The target is the RNA polymerase sigma factor 70 region 4 type 2 domain-containing protein from Mycobacteriales.

Target sequence: MSDDSAAQRERALRALPLPYSLALRLRDAGVTPDAICEYLDIDVSALAGLYRIAEAKLAAAQERPVKPSDQDAEL

Starting nanobody, numbered sequentially rather than by an antibody scheme: QVQLQESGGGLVQPGGSLRLSCAASGFISSDDLMSWVRQAPGEGREWVSSIALRNGKTYYADSVKGRFTIARDNVKNTLYLLMDSLKSDDTAVYYCARISRSPDEYTSWGQGTQVTVSS

This is the structural model for those sequences.
Amino acid sequence: MSDDSAAQRERALRALPLPYSLALRLRDAGVTPDAICEYLDIDVSALAGLYRIAEAKLAAAQERPVKPSDQDAEL
Amino acid sequence: QVQLQESGGGLVQPGGSLRLSCAASGFISSDDLMSWVRQAPGEGREWVSSIALRNGKTYYADSVKGRFTIARDNVKNTLYLLMDSLKSDDTAVYYCARISRSPDEYTSWGQGTQVTVSS
Repeated sequence: MSDDSAAQRERALRALPLPYSLALRLRDAGVTPDAICEYLDIDVSALAGLYRIAEAKLAAAQERPVKPSDQDAEL
Repeated sequence: QVQLQESGGGLVQPGGSLRLSCAASGFISSDDLMSWVRQAPGEGREWVSSIALRNGKTYYADSVKGRFTIARDNVKNTLYLLMDSLKSDDTAVYYCARISRSPDEYTSWGQGTQVTVSS
């Protein structure tokens, strides 16, 4: 992956609500679906839906590279 | 930033045992997940085991269940992987990782320790 893509992904992950960013980071680290479900305390049937929402939020966050709203709201 | 340093790897015969250690410097939250991940030559990374620090729940890949034990020393900020009944397929570099619940923090990785199982 290019450096720009990795940086953009990391910025977007930081903008996501905690359950979604955490699920994506666990998958990136290779944690198996069963262990992810146990760690997040969700049923395995909910995992696909969780990742669909997480992926959609990640994609949306990556499409807004000019919006530093977190930065503007603090400091 | 948390820094992680693995140790305890080495050369061992099939059927042997090893204990890996991962020393952490810096703050580790009780909400974090500590993991072992391994990488054999020419292969991708393979998750091995994790422990959730909040409640001590442990998780294992099927390939290591019953042979490996993950443990945490609450006092020394040290993660362990006790490996028994080692097989040649267990030969790999073993990495320690910390996965944070904070969205502001990256997954932290150690430099790895080599485990070689050879007859």

Every structure here is computed, and every effect comes from comparing predicted interfaces, not from measurement.

Problem: The nanobody's P103, in CDR3, rests on target L18 and hydrogen-bonds through its backbone to target R25. What does P103Y do?

Solution: It comes out behind in the prediction, so the starting design remains the reference. The variant cannot be placed reliably on the target. Tyrosine may be too bulky here, or the loop may need proline's rigidity.

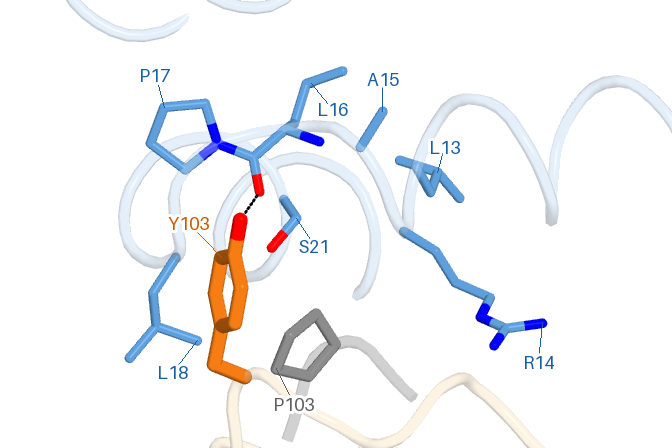
P103Y, with the old side chain gray, the new one orange and target residues, including R14, L18 and S21, blue. In every panel, a dashed line is a polar contact in that particular model; a bond that most other predictions lack is treated as absent in the text.

Problem: In CDR2, R54 grazes target Y39, while Y106 in CDR3 lies against target E10 and R14, hydrogen-bonding to the latter. What if R54S and Y106F accompany P103Y?

Solution: The trio is predicted to destabilize the complex. No trustworthy pose emerges, and P103Y alone might account for that.

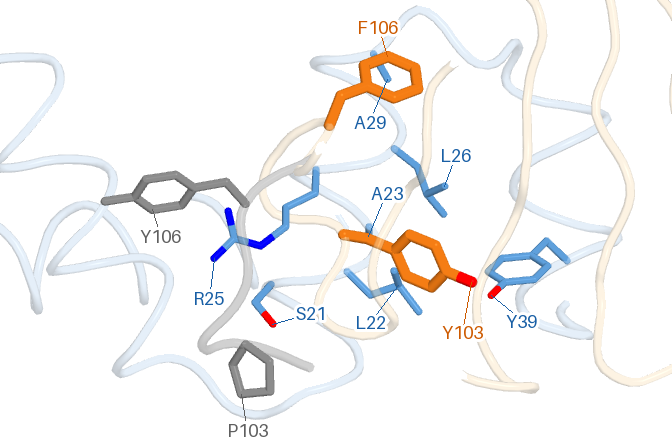
P103Y and Y106F, overlaid on the reference pose, with target L22, R25 and L26.

Problem: In CDR3, S102 brushes target L18 and T107 brushes target R25. How do S102M and T107I fare together?

Solution: They fall behind in the prediction. With no dependable pose, there is no sign that the larger hydrophobic side chains gain any packing, and neither can be singled out.

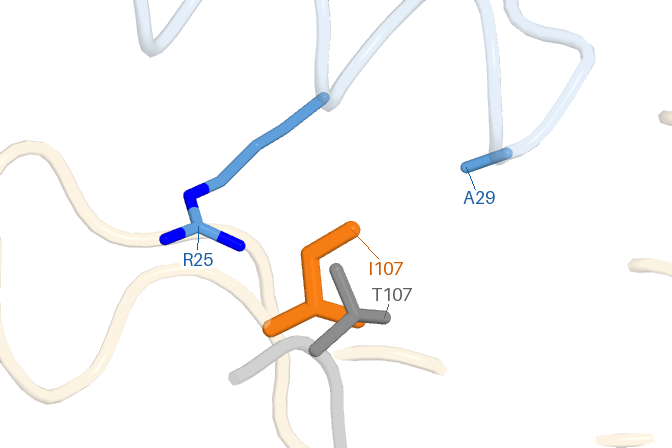
T107I beside target R25 and A29.

Problem: Y59 in CDR2 lies against A35 and E38 on a target helix. What follows from Y59M?

Solution: The mutation is predicted to destabilize the complex, and the nanobody's placement becomes uncertain. Flexible methionine may cover this helix less well than a firmer side chain.

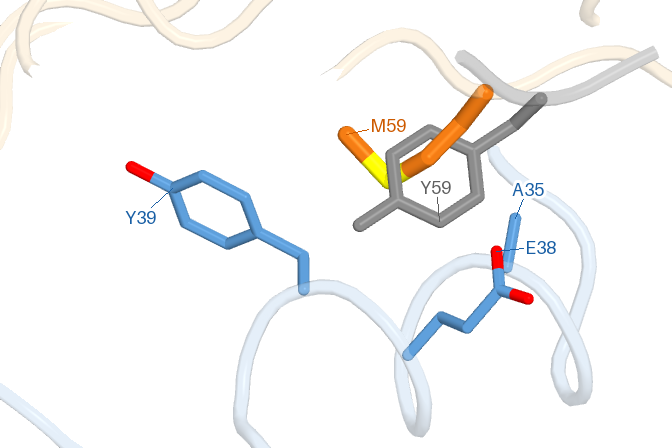
Y59M with target A35, E38 and Y39.

Problem: S100 in CDR3 makes only faint contact with target L22. What is the effect of S100P?

Solution: This variant comes out far ahead in the prediction and becomes the reference. P100 now sits against target R25. Proline restricts the backbone, so it probably holds CDR3 in a suitable shape while its ring meets the arginine's hydrocarbon stem.

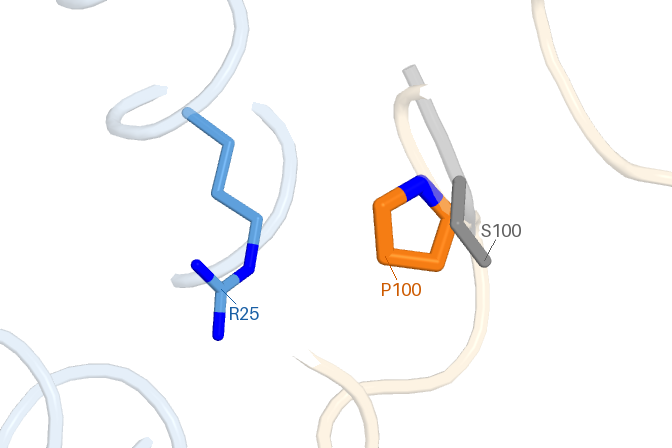
S100P next to target R25.

Problem: R101 in CDR3 now leans on target L18 and L22, and T107 still skims target R25. What do R101L and T107D do?

Solution: Together they are predicted to destabilize the complex greatly. The model finds no reliable arrangement. Leucine would seem to suit two target leucines, but its effect cannot be separated from that of the new aspartate.

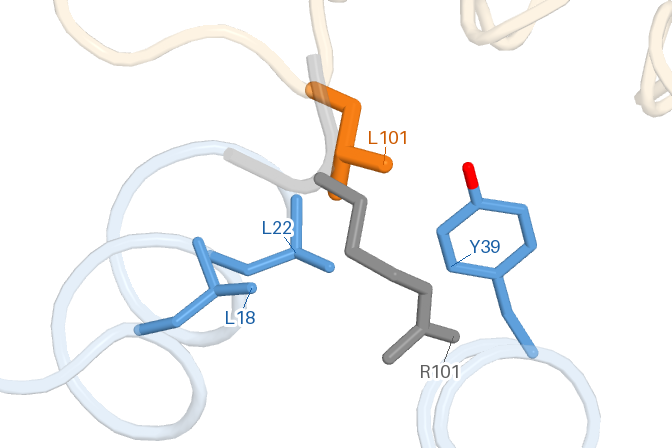
R101L with target L18, L22 and Y39.

Problem: In the reference, Y106 rests on target E10, with T107 at the edge of target R25. How does Y106F plus T107S compare?

Solution: It lands far behind in the prediction. F106 lies against target E10 and R14, and S107 grazes target E10 and R25. These contacts do not explain so large a loss from two conservative mutations.

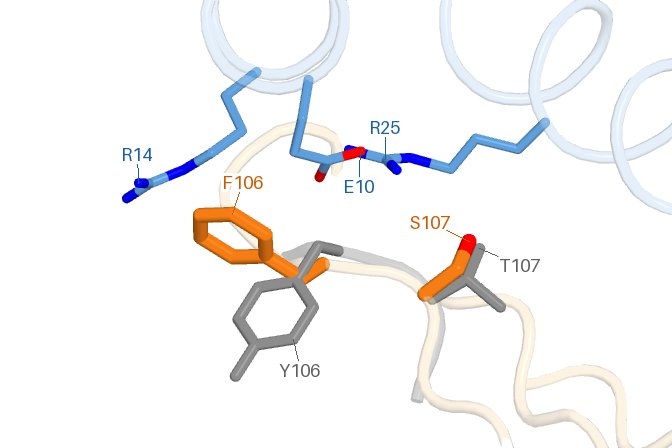
Y106F and T107S with target E10, R14 and R25.

Problem: D31 in CDR1 brushes target Y39, K57 in CDR2 forms a salt bridge with target E38, and Y106 meets target E10. What happens with D31L, K57Y and Y106K?

Solution: The set is predicted to stabilize the complex, and all three enter the reference. L31 still only brushes the target, Y57 has no lasting contact, and K106 rests on target E10. Nearby, P103 gains packing against target R14 and S21. Lysine may suit the acidic E10, although no salt bridge appears and no single mutation can take the credit.

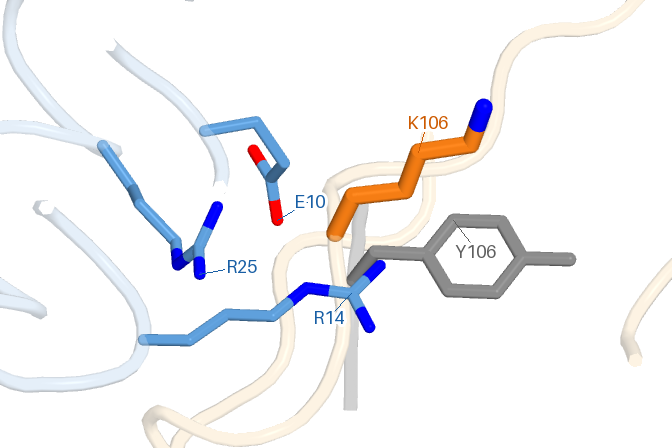
Y106K with target E10, R14 and R25.

Problem: P100 sits against target R25, which also hydrogen-bonds to the backbone of E105 in CDR3. What comes of P100V with E105T?

Solution: A large destabilization of the complex is predicted, with no credible pose. Losing proline's constraint is a likely cause, given the effect of S100P, though E105T may contribute.

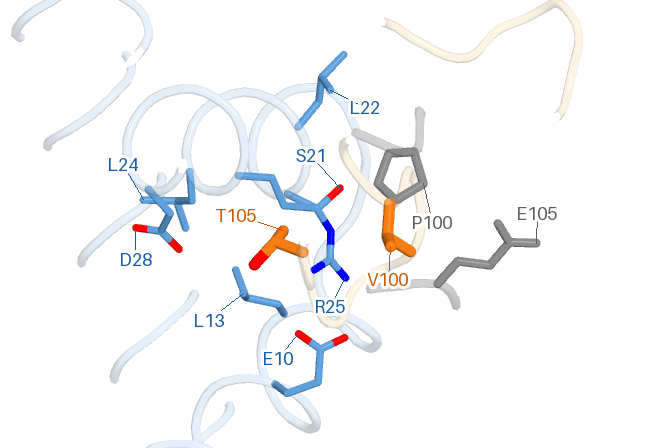
P100V and E105T, overlaid on the reference pose, with target S21, L22 and R25.

Problem: L31 is in slight contact with target Y39, and Y57 has no steady partner. Where do L31N and Y57K leave the design?

Solution: They put it ahead in the prediction, making this the reference. N31 remains peripheral, while K57 lies against target E38 and restores the salt bridge. That charge pair is the likelier source of the gain, though it is not tested alone.

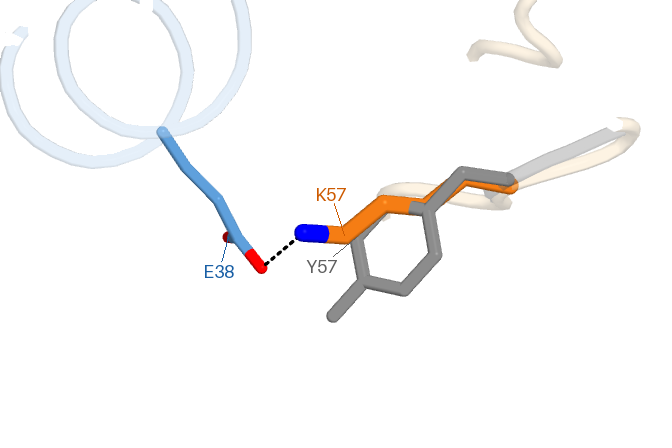
Y57K beside target E38.

Problem: Y59 now covers target E38 and Y39. What does Y59L change?

Solution: The prediction is about level, and the reference keeps Y59. Leucine covers the same two residues, which suggests that well-shaped packing matters more here than an aromatic ring or a hydroxyl.

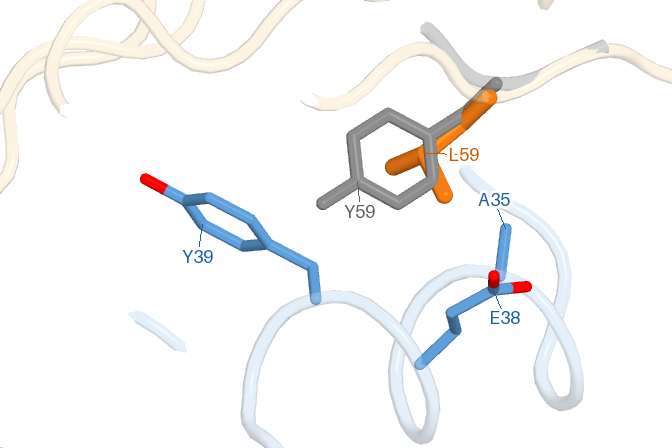
Y59L with target A35, E38 and Y39.

Problem: L33 in CDR1 presses on target Y39, and R101 on target L18 and L22. How does the pair L33I and R101S fare?

Solution: It comes out far behind in the prediction and has no well-defined pose. Serine is probably too short to reach across the leucines, and isoleucine's branching may fit the tyrosine differently.

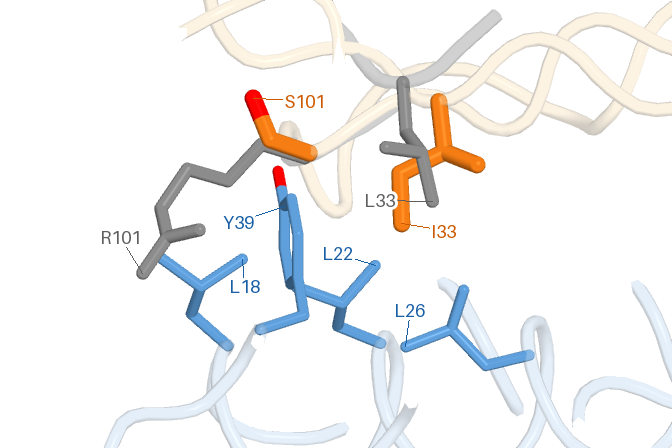
L33I and R101S with target L18, L22, L26 and Y39.

Problem: Y59 contacts target E38 and Y39. In CDR3, I99 nestles against target L26 and A29, and the backbone of D104 hydrogen-bonds to target R14. What do Y59R, I99N and D104R do together?

Solution: They are predicted to destabilize the complex severely, leaving its geometry unresolved. Polar asparagine plausibly suits the hydrophobic patch poorly, and R104 could repel target R14, but each mutation's share is unknown.

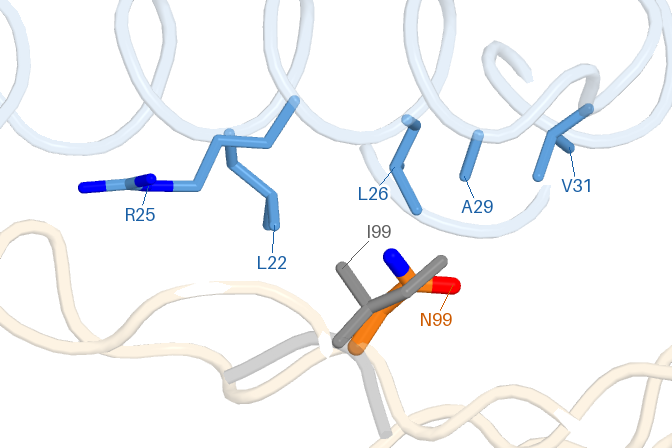
I99N with target L22, L26, A29 and V31.

Problem: P103 now fits against target R14, L18 and S21, with its backbone bonded to target R25. What does P103Y do in this setting?

Solution: The variant falls far behind in the prediction. Y103 only skims its target neighbors. R101 gains a hydrogen bond to target Y39, but I99, P100 and D104 lose their contacts with target A29, R25 and R14, respectively. The large ring seems to dislodge much of CDR3.

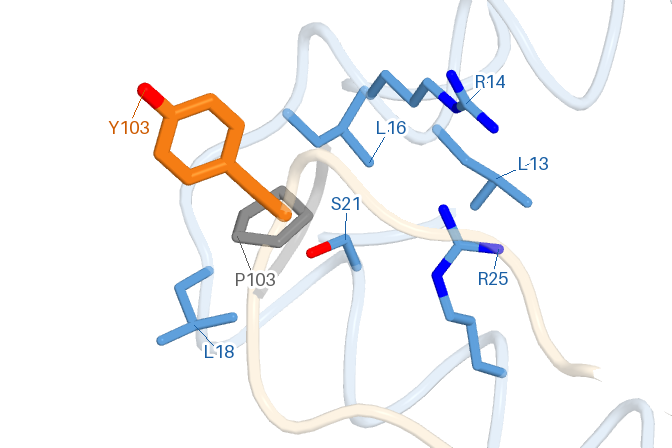
P103Y among target L13, R14, L16, L18, S21 and R25.

Problem: R101 spans target L18 and L22, close to where P103 meets target R14, L18 and S21. What if R101Y is combined with P103Y?

Solution: Strong destabilization of the complex is predicted. Y101 keeps both leucine contacts and Y103 rests on target R14, yet P100 leaves target R25 and D104 loses its backbone bond. The resemblance to P103Y alone points to position 103.

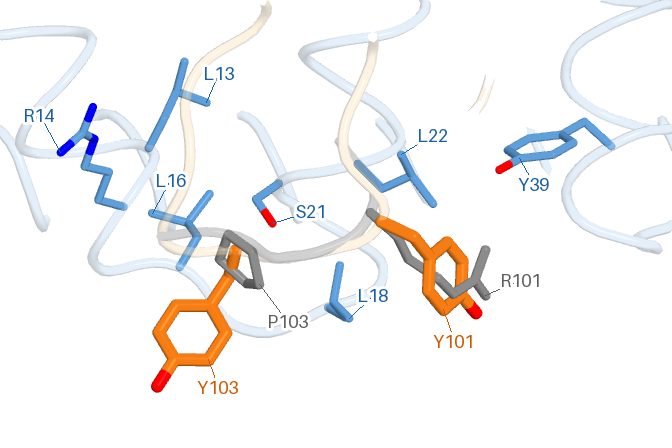
R101Y and P103Y with target R14, L18, S21 and L22.

Problem: With R101 on the same two target leucines and P103 against target R14, L18 and S21, what results from R101F and P103S?

Solution: This pair ends up far behind in the prediction. F101 retains the leucine contacts. S103 lies against target R14, keeps the backbone bond to target R25, and adds hydrogen bonds to target S21 and the backbone of target L16 and L18. However, I99 loses target A29 and P100 loses target R25. The new bonds apparently cannot make up for poorer seating of the loop.

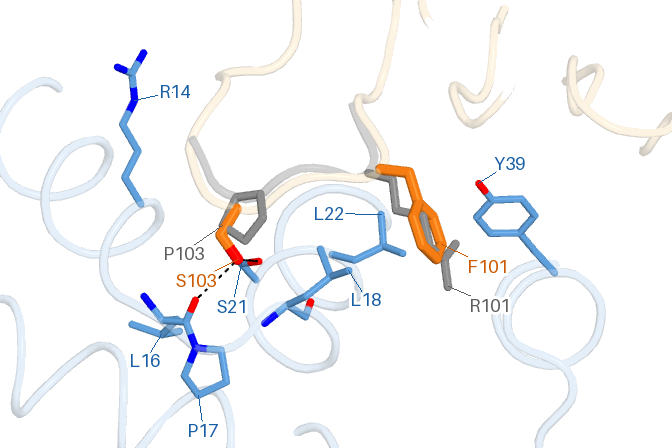
R101F and P103S with target R14, L16, L18, S21 and L22.

Problem: L33 touches target Y39, and P103 occupies its site by target R14, L18 and S21. How do L33Y and P103F compare with the reference?

Solution: They are predicted to destabilize the complex greatly, and no reliable placement is found. Phenylalanine probably shares tyrosine's difficulty at 103, while the part played by L33Y is unclear.

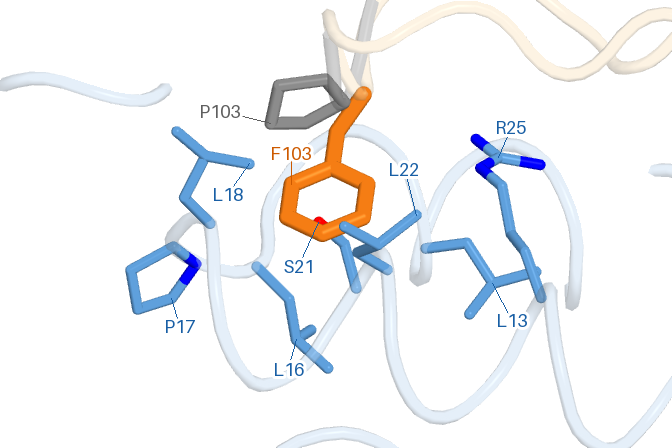
P103F, overlaid on the reference pose, with target L13, L18, S21 and R25.

Problem: L33 lies on target Y39, and K106 on target E10. What is the effect of L33D with K106T?

Solution: The prediction puts this variant far behind, without a settled pose. A charged aspartate would be costly to bury against the tyrosine ring, and threonine lacks lysine's reach and charge, so either could be responsible.

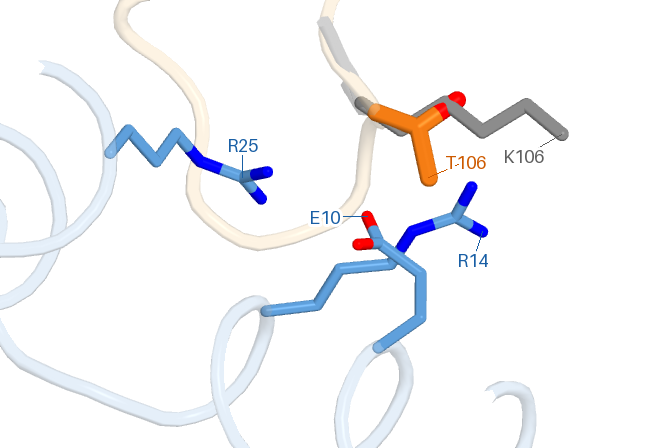
K106T with target E10, R14 and R25.

Problem: Y59 covers target E38 and Y39, the D104 backbone bonds to target R14, and K106 meets target E10. What follows from Y59I, D104E and K106A?

Solution: The combination is predicted to destabilize the complex substantially. I59 sits against target A35, E38 and Y39, and A106 still reaches target E10, but E104 only grazes target R14. The lost backbone bond, or the lost positive charge near E10, may be the reason.

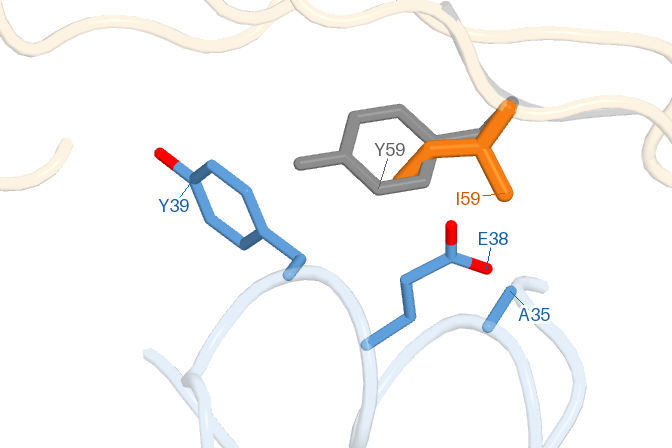
Y59I with target A35, E38 and Y39.

The best design overall is the reference left by L31N and Y57K. It differs from the start by D31N, S100P and Y106K, and comes out far ahead of it in the prediction, with a confidently modelled interface.

Final sequence: QVQLQESGGGLVQPGGSLRLSCAASGFISSNDLMSWVRQAPGEGREWVSSIALRNGKTYYADSVKGRFTIARDNVKNTLYLLMDSLKSDDTAVYYCARIPRSPDEKTSWGQGTQVTVSS

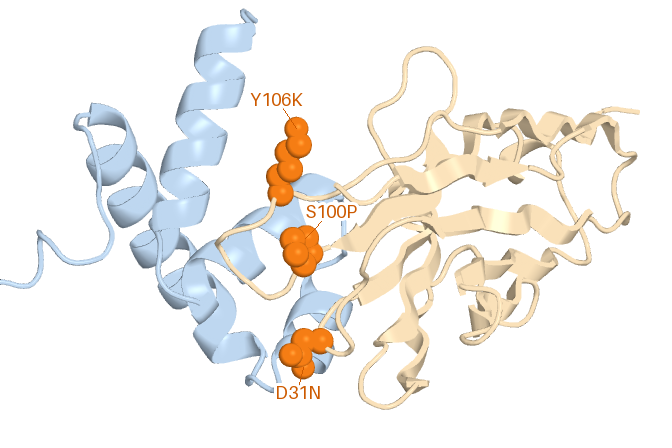
The final complex, with the target pale blue, the nanobody pale orange and the side chains that differ from the start as orange spheres.

Against this target, the predictions favor a CDR3 shaped by two prolines: P100 on target R25, and P103 against target R14, L18 and S21. Both are supported by single mutations. In this loop, the backbones of P103 and E105 hydrogen-bond to target R25, and that of D104 to target R14.

Around the prolines, the evidence comes mostly from combined mutations and is less certain. It favors hydrophobic I99 on target L26 and A29, the long R101 across target L18 and L22, and L33 on target Y39. Lysines appear to suit the target's acidic residues, with K57 bridging to E38 and K106 resting on E10. Position 59 accepts tyrosine or leucine, while position 31 hardly engages the target. Three unvaried residues complete the interface: A52 on target Y39, framework W47 on target G30, V31, T32 and A35, and framework W109 on target A29.

The predictions disfavor replacing either proline, particularly with an aromatic ring at 103, and methionine at 59 falls behind in the starting design. Variants with a polar residue at 33 or 99, a short one at 106, or any replacement of R101, D104 or T107 also fall behind, though always alongside other mutations. Added hydrogen bonds do not appear to pay when CDR3 gives up its packing.